Designing a small helical binder for a histidine-containing phosphotransfer protein

The site on this histidine-containing phosphotransfer protein, from a fabid plant, poses a problem of mixed chemistry. Its helices present hydrophobic side chains and small serines alongside histidines, acids and arginines. A binder has to cover the nonpolar surface without stranding the polar groups, which give up contact with water when they are buried.

The target sequence is: MVGIDLMHQQRLFVRNLKQQGILDNHFDQVLEIRTIDNPRFVLEVISMFLNDADNCVSELNRLLNEAVVDYTQVVNYCHQLRGSSASIGARLVAVASRELRLATDDMDQHRCLVAFDKLKDEYQNLKNNFNIITQIERTIVANHTRRRNVRP

The starting binder, a 65-residue miniprotein with two helices, is: MSEEERRADEERQAKEDAIMYEMISEFYSGIKKLVESGKITSPDLRKLIRKMWYYFYFLDVILFR

Predicted starting complex, target first:
């Protein structure tokens, strides 16, 4: 009963994020890869993404606030973040990463900082929502672990 | 850059985006079939997902350089 409610709540939460464009159908595909034999898959994928994305955002922040900007590194982190965000279905972060990449074309530090501010906002919003998704997922996993450990 | 050149560039980028997103969907479809077959362990599945992300990082470099 409780596990069914939580899976339904998670599905509705994800649907709302998709309506806002924060997530797209690729995140549904991530959820569909989950199996009874790999119950932590969704948690692990989100954690892998957040660890990589945190590093990209931290490095972009450092690079874009230096007196002389290394645009080659900025471009590389933009591509890296877009590759992972597009793959996990984080559409708005992927779009913002592309916008920052385009802003680097003129080597205009101010324009890049404006685009980066947008990227930071979209990433923080995504991160907040992924934290909610993982809280629900942890409970779903815990409920399945208790059921599997109960002797018939 | 003229208006015509800007519009053509935007159309090219939109087409390349659609290709990338279609490939992402196809990758997940293949991964799901592999998982359903029982041919992949959890550690190998995680490695495969990370390799997928690196492939799409490189694809983004090539398409949107």
């Amino acid at each position: 009963m409780v596990g069914i409610d939580l899976m339904h709540q998670q599905r509705l939460f994800v649907r709302n994020l998709k309506q806002q464009g924060i997530l797209d159908n690729h995140f549904d595909q991530v959820l569909e890869i989950r199996t009874i034999d790999n119950p932590r898959f969704v948690l692990e994928v989100i954690s892998m993404f957040l660890n990589d994305a945190d590093n990209c955002v931290s490095e972009l922040n450092r690079l874009l606030n230096e007196a002389v900007v290394d645009y080659t590194q900025v471009v590389n982190y933009c591509h890296q973040l877009r590759g992972s965000s597009a793959s996990i279905g984080a559409r708005l972060v992927a779009v913002a990463s592309r916008e920052l990449r385009l802003a680097t074309d003129d080597m205009d530090q101010h324009r890049c900082l404006v685009a980066f501010d947008k990227l930071k906002d979209e990433y923080q919003n995504l991160k907040n929502n992924f934290n909610i998704i993982t809280q629900i997922e942890r409970t779903i996993v815990a409920n399945h672990t208790r059921r599997r450990n109960v002797r018939p | 850059m003229s208006e015509e050149e800007r519009r053509a560039d935007e159309e090219r980028q939109a087409k390349e985006d659609a290709i990338m997103y279609e490939m992402i969907s196809e990758f997940y479809s293949g991964i799901k079939k592999l998982v359903e077959s029982g041919k992949i362990t959890s550690p190998d599945l995680r490695k495969l997902i990370r390799k997928m992300w690196y492939y799409f990082y490189f694809l983004d470099v090539i398409l949107f350089r």

All structures here are computed, as is every verdict on whether binding rises, falls or holds; nothing is measured. Each trial makes three substitutions in the baseline, the best design so far, so an outcome belongs to the whole set.

In the starting model, the binder's first helix lays Y21, I24 and Y28 along target H26, I33, A86 and S87. Its second helix sets W53 against target M48, F49 and S84, then runs past target H79 toward R98.

With S25→A, D60→N and F64→R, the binder in trial 1 is predicted to bind less tightly. On the first helix, A25 cannot make the serine's side-chain hydrogen bond to target Q29. On the second, N60 keeps roughly the aspartate's shape but loses its salt bridge to target R82 and its hydrogen bond to H79. R64 gives up packing on target R98 and brings positive charge to an already basic patch. Any of these could explain the decline, and the starting design remains the baseline.

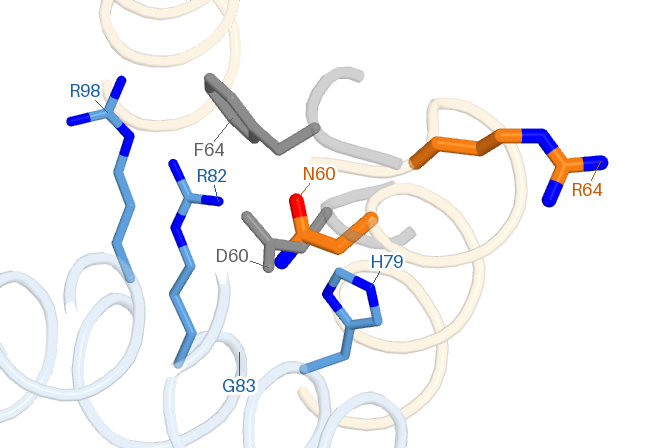
D60→N and F64→R near target H79, R82 and R98, with old side chains in gray, new ones in orange and target residues in blue. Dashes in these pictures mark polar contacts in a single prediction; the text follows the consensus of the predictions, so the two can differ.

If the binder takes R46→L, Y57→F and F64→M, as in trial 2, it should bind about as strongly. L46 trades a salt bridge to target E44 for packing on E44 and V45, while F57 still rests on target H79 and Q80. The flexible M64 keeps the contact with target R98 and also reaches H79, R101 and L102. Binder R50 loses its salt bridge to target D52, so gains and losses may cancel. The baseline stays.

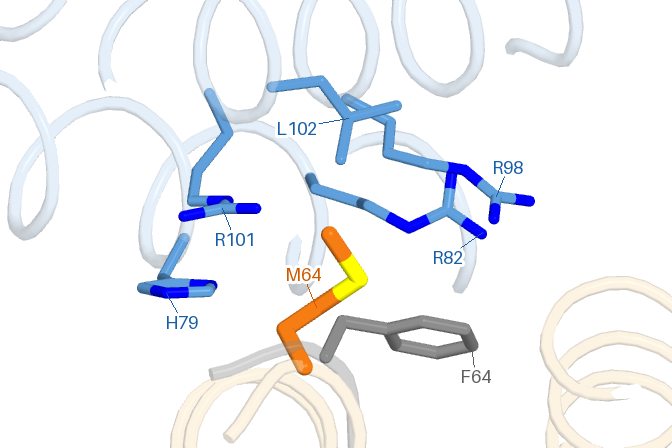
F64→M among target H79, R98, R101 and L102.

In predicted binding, trial 3, with I24→L, K32→H and V35→K, is a large step backward. L24 touches the same target residues as the isoleucine, H26, A86 and S87. Farther along the first helix, H32 and K35 actually add hydrogen bonds, to target Q29 and the backbone of E32. Binder Y21 does slip off target A86 and R91, but the contacts do not explain so large a drop. The set is discarded.

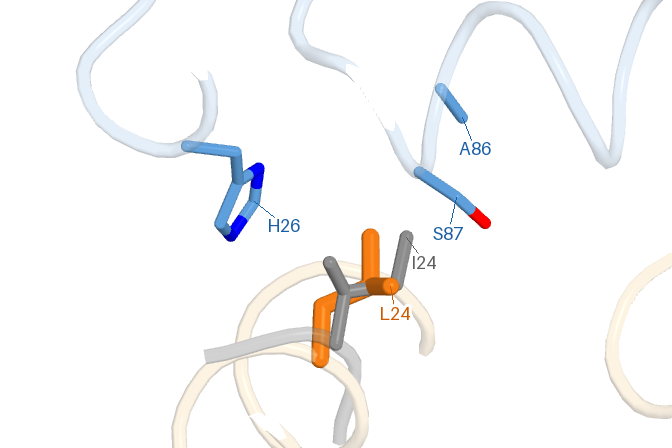
I24→L beside target H26, A86 and S87.

For trial 4, the model estimates that Q13→E, R46→L and W53→F boost binding. E13 turns a hydrogen bond with target R98 into a salt bridge. L46 gives up its charge pairing with target E44 and packs on F41. F53 loses the tryptophan's contact with target V45 but keeps M48, F49, S84 and S87, while binder I49 and F56 gain packing on target M48 and G83. The smaller ring may let the second helix settle more closely, though its share of the gain is unknown. All three substitutions enter the baseline.

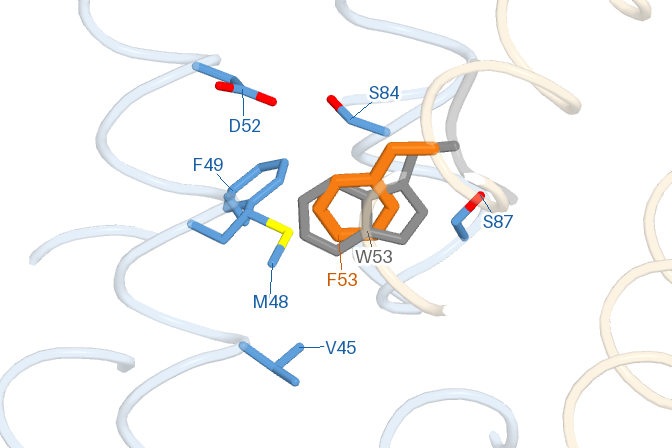
W53→F among target V45, M48, F49, S84 and S87.

Adding I49→V, V61→K and R65→Q in trial 5 should make little difference to binding. V49 is one carbon smaller but still covers target F41, V45 and M48. K61 stays on target H79 and reaches N76 with a hydrogen bond, while the terminal Q65 loses a backbone hydrogen bond to target R101. These look like small, offsetting changes, and none is kept.

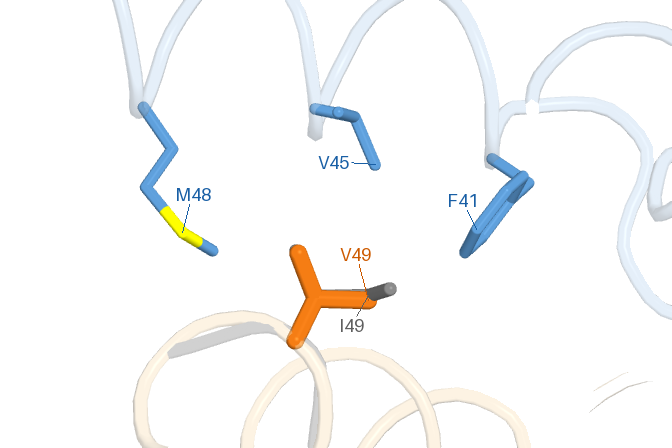
I49→V against target F41, V45 and M48.

With M20→L, I40→A and V61→K in trial 6, the binder appears in the model to bind just as tightly. Position 20 only grazes target R82 and A86 with either side chain, and position 40, in the binder's loop, makes no lasting contact. K61 again bonds to target N76 without evident benefit. Binder S25 loses its hydrogen bonds to target Q29 while K32 gains one, which suggests that those particular bonds are replaceable. The baseline is unchanged.

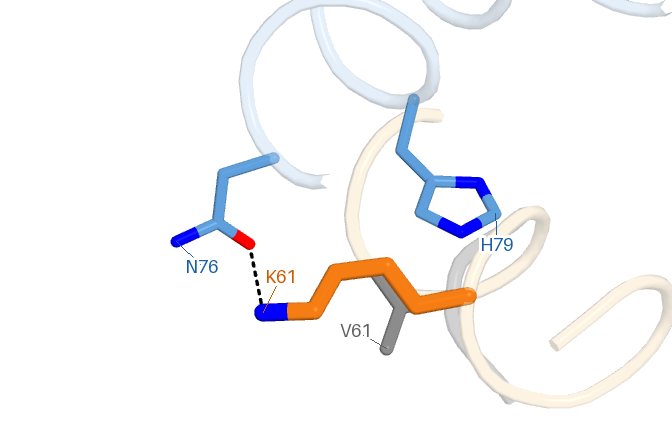
V61→K beside target N76 and H79.

If edited by D17→N, Y21→S and S25→N in trial 7, the binder is expected to bind about as strongly. N17 forfeits a salt bridge to target R82. S21 sheds the tyrosine's packing on target H26, A86 and R91 but hydrogen-bonds to H26, and N25 preserves bonds to H26 and Q29. A new salt bridge from binder D9 to target R98 may compensate. The ring at 21 seems dispensable, although the set is not adopted.

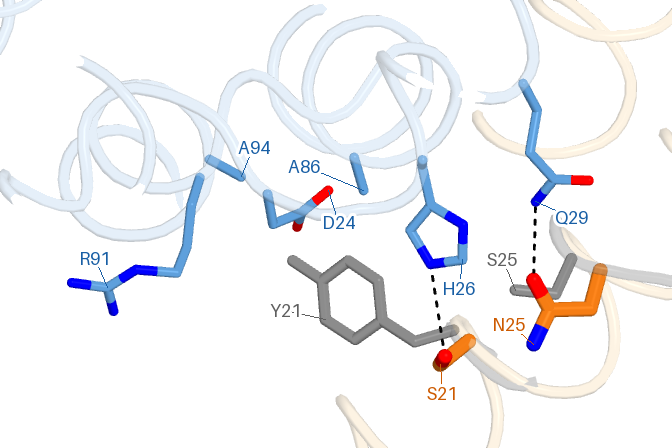
Y21→S and S25→N near target H26, Q29, A86 and R91.

Trial 8, with M20→D, R50→L and M52→A, is a large step backward in computed binding. D20 gains a salt bridge to target R82. On the second helix, however, L50 exchanges the salt bridge to target D52 for contact with F41, and A52 is too short to reach target S87 as the methionine does. The whole binder shifts on the target, perhaps because these side chains help position the helix. The baseline stands.

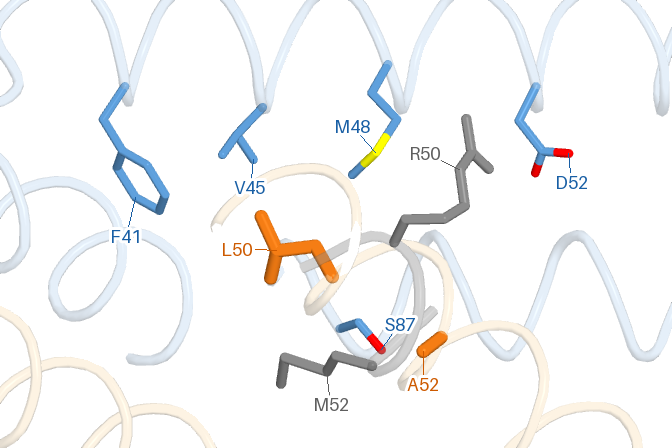
R50→L and M52→A near target F41, M48, D52 and S87.

The model estimates that E13→Q, K32→A and F53→N diminish binding in trial 9. Q13 loses the salt bridge to target R98, and A32 loses a hydrogen bond to the backbone of target E32. N53 only brushes target M48, S84 and S87 and no longer reaches F49. A small amide probably leaves this partly hydrophobic surface poorly covered. The substitutions are dropped.

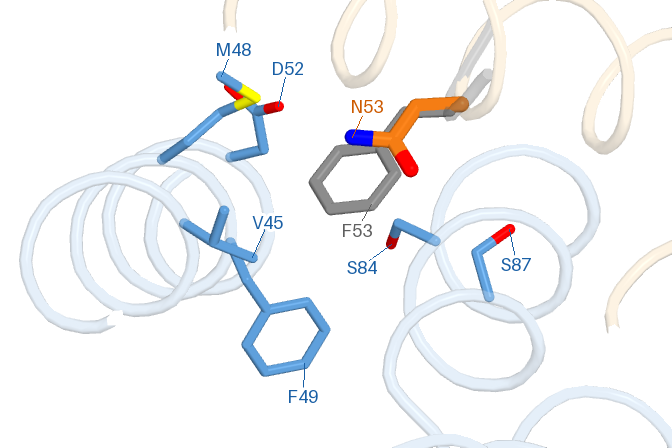
F53→N facing target M48, F49, S84 and S87.

Adding S25→Q, F53→Y and D60→A in trial 10 should make binding weaker. The longer Q25 misses the serine's hydrogen bonds to target H26 and Q29. Y53 keeps the ring's packing and adds a hydrogen bond to the backbone of target V45, so it shows no obvious defect. A60 loses both the salt bridge to target R82 and the hydrogen bond to H79. This echoes trial 1, but positions 25 and 60 change together in both, so their effects cannot be separated. The baseline holds.

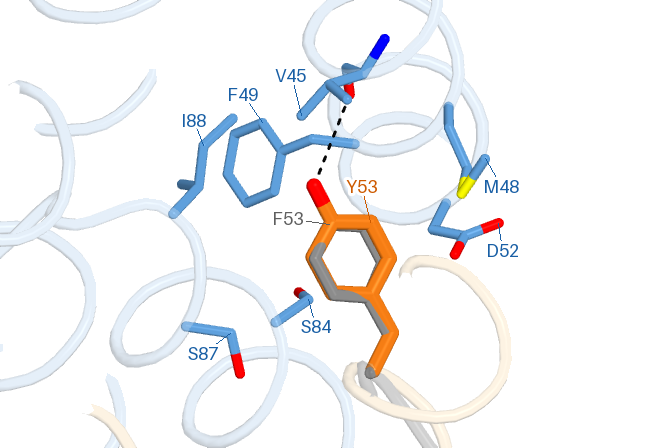
F53→Y among target V45, M48, F49, S84 and S87.

With E13→A, S25→Q and L45→R, the modelled binder of trial 11 appears to bind less tightly. A13 cannot pair with target R98, although binder D9 and E16 step in, and Q25 again misses its hydrogen bonds. R45, early in the second helix, keeps contact with target N38 and F41 but loses I33. A charged group is plausibly a poor replacement for leucine between these nonpolar side chains. Nothing is carried forward.

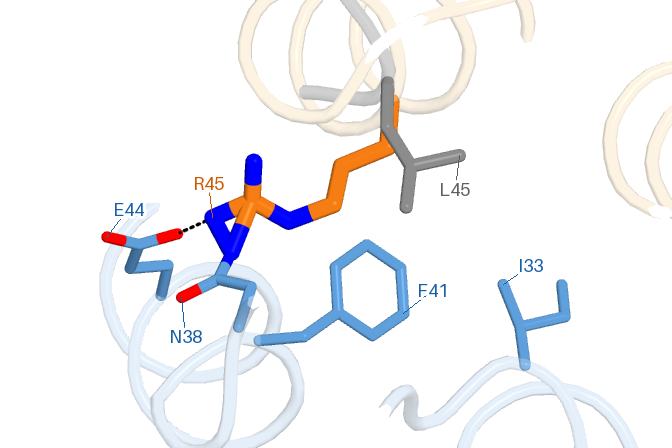
L45→R near target I33, N38 and F41.

If the binder receives R50→V, F53→M and F56→Y in trial 12, it is predicted to bind far less strongly. V50 touches target F41 and M48 but cannot pair with D52. M53 holds only target S87, abandoning M48, F49 and S84, and Y56 leaves target G83. The binder shifts again. Methionine is hydrophobic, so the lost packing hints that position 53 needs a ring's broad shape as well as its nonpolar character. The baseline is retained.

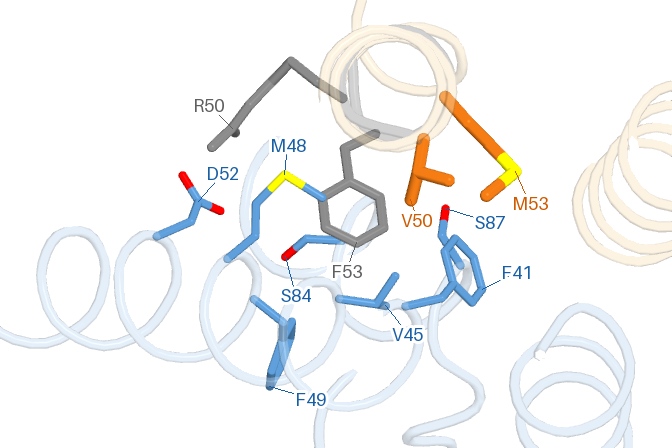
F53→M and R50→V near target M48, F49, D52 and S87.

In trial 13, S42→P, V61→K and F64→M together are neither a gain nor a loss in predicted binding. P42, at the start of the second helix where proline is easily accommodated, packs on target N38. K61 repeats its bond to target N76. M64 here simply reproduces the phenylalanine's contacts with target R98, without the wider reach it has in trial 2. The interface changes little, and the baseline stays.

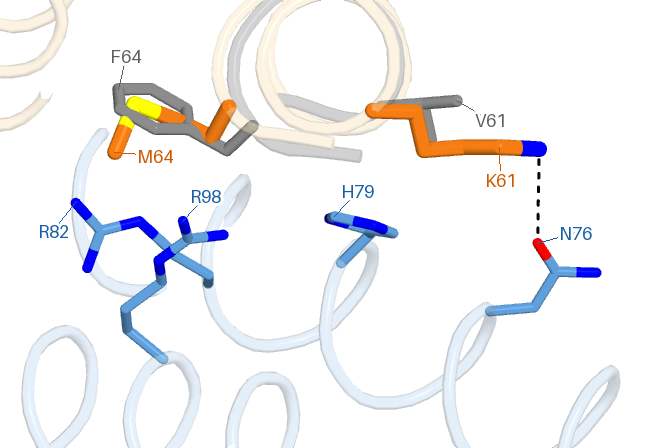
F64→M and V61→K near target N76, H79 and R98.

For trial 14, the model estimates that Y21→G, I24→Y and I49→L sharply diminish binding. G21 keeps only a backbone hydrogen bond to target H26. Since serine is tolerated here, glycine's tendency to loosen helices is a likelier problem than the missing ring. Y24 puts a much larger side chain against the same target H26, A86 and S87. L49 keeps target F41 but loses V45 and M48, which valine retains, so branching close to the backbone may suit this spot. The set is rejected.

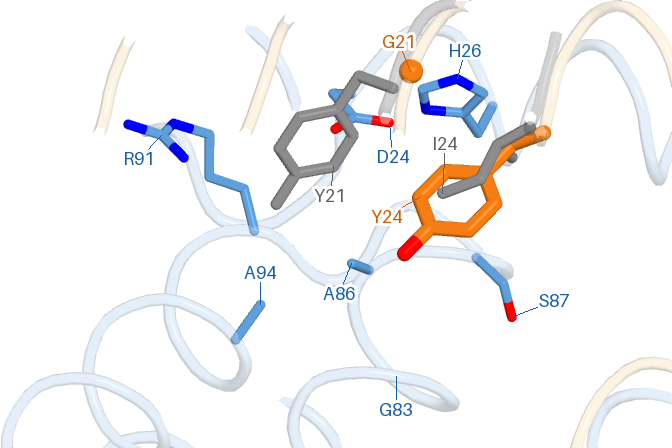
I24→Y and Y21→G near target H26, A86, S87 and R91.

Adding Y21→R, R50→L and D60→E in trial 15 should weaken binding. R21 forms a salt bridge with target D24 but sits near the like charge of target R91. L50 again cannot pair with target D52. E60 keeps the salt bridge to target R82 yet loses the hydrogen bond to H79, suggesting that the acid's length matters along with its charge. The baseline is unchanged.

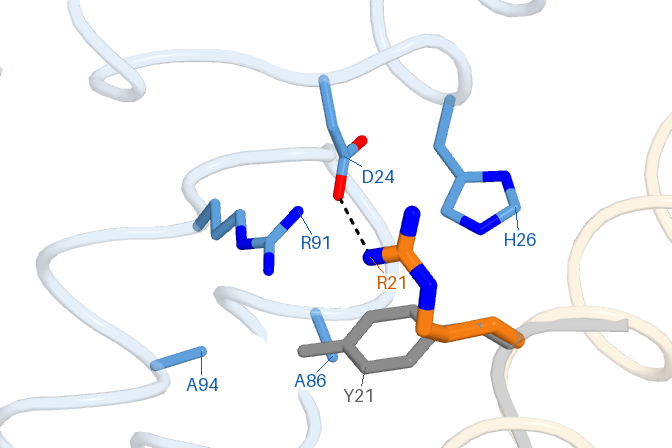
Y21→R near target D24, H26 and R91.

With Y28→F, D60→L and F64→L in trial 16, the binder is predicted to bind far less tightly. F28 still packs on target Q29, V30 and I33, but without a hydroxyl it cannot bond to the backbone of target S87. L60 touches target H79 and R82 while satisfying neither polar group, and L64 loses hold of target R98. Removing polar anchors from both helices may explain the size of the drop. None of this is kept.

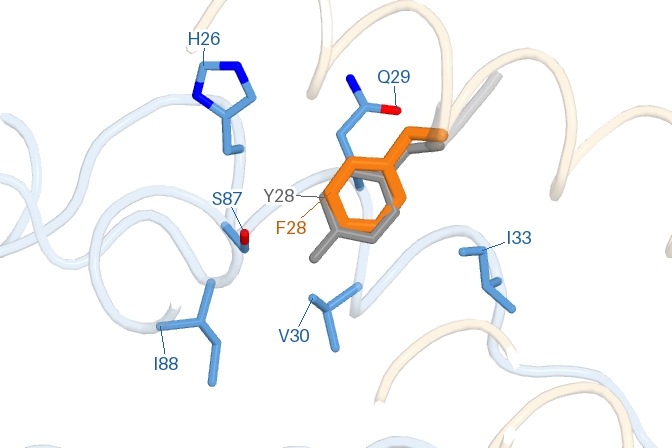
Y28→F beside target Q29, V30, I33 and S87.

If edited by Y21→S, L46→I and F64→M in trial 17, the binder is expected to bind more strongly. S21 again hydrogen-bonds to target H26, and I46 packs on target F41 and E44 as the leucine does. M64 spreads across target H79, R98, R101 and L102, and binder D9 pairs with R98. The wider packing may help, but S21 and M64 have each appeared in neutral trials and I46 adds no new partner, so no single substitution earns the credit. This design becomes the baseline.

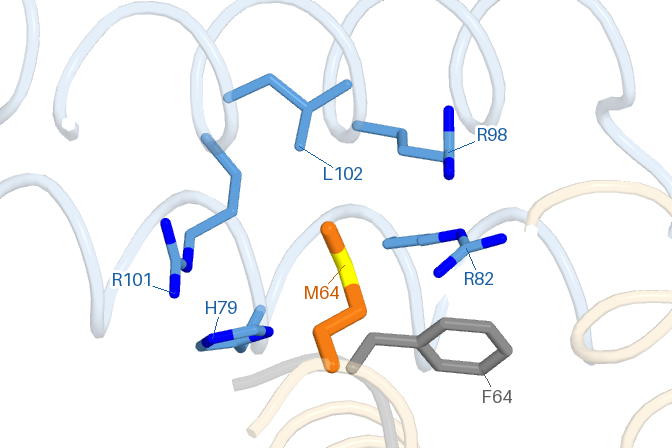
F64→M against target H79, R98, R101 and L102.

That design is the best overall, with a confidently modelled interface and better predicted binding than the start. It carries Q13→E, Y21→S, R46→I, W53→F and F64→M.

Its sequence is: MSEEERRADEEREAKEDAIMSEMISEFYSGIKKLVESGKITSPDLIKLIRKMFYYFYFLDVILMR

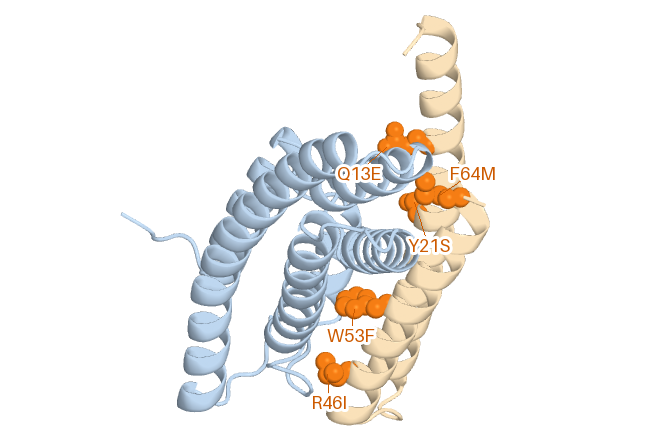
The final complex, with the target in pale blue, the binder in pale orange and side chains that differ from the start as orange spheres.

Although no substitution is tested alone, the predictions favor a consistent arrangement. The hydrophobic core calls for phenylalanine at binder position 53, over target M48, F49, S84 and S87, with isoleucine or valine at 49 and aliphatic side chains at 45 and 46 covering target F41. On the first helix, they favor isoleucine at 24 and tyrosine at 28, whose hydroxyl reaches the backbone of target S87. Small polar residues suffice at 21 and 25, beside target H26 and Q29.

Around that core, the predictions favor complementary charges: aspartate at binder position 60 for target H79 and R82, glutamate at 13 for target R98, and arginine at 50 facing target D52. Methionine or phenylalanine suits position 64, while 61 accepts valine or lysine. They argue against removing the ring at 53, replacing I24, D60 or R50, putting glycine at 21, or placing arginine at 21, 45 or 64. Extra hydrogen bonds and salt bridges at the margins do not appear to make up for disturbing these positions.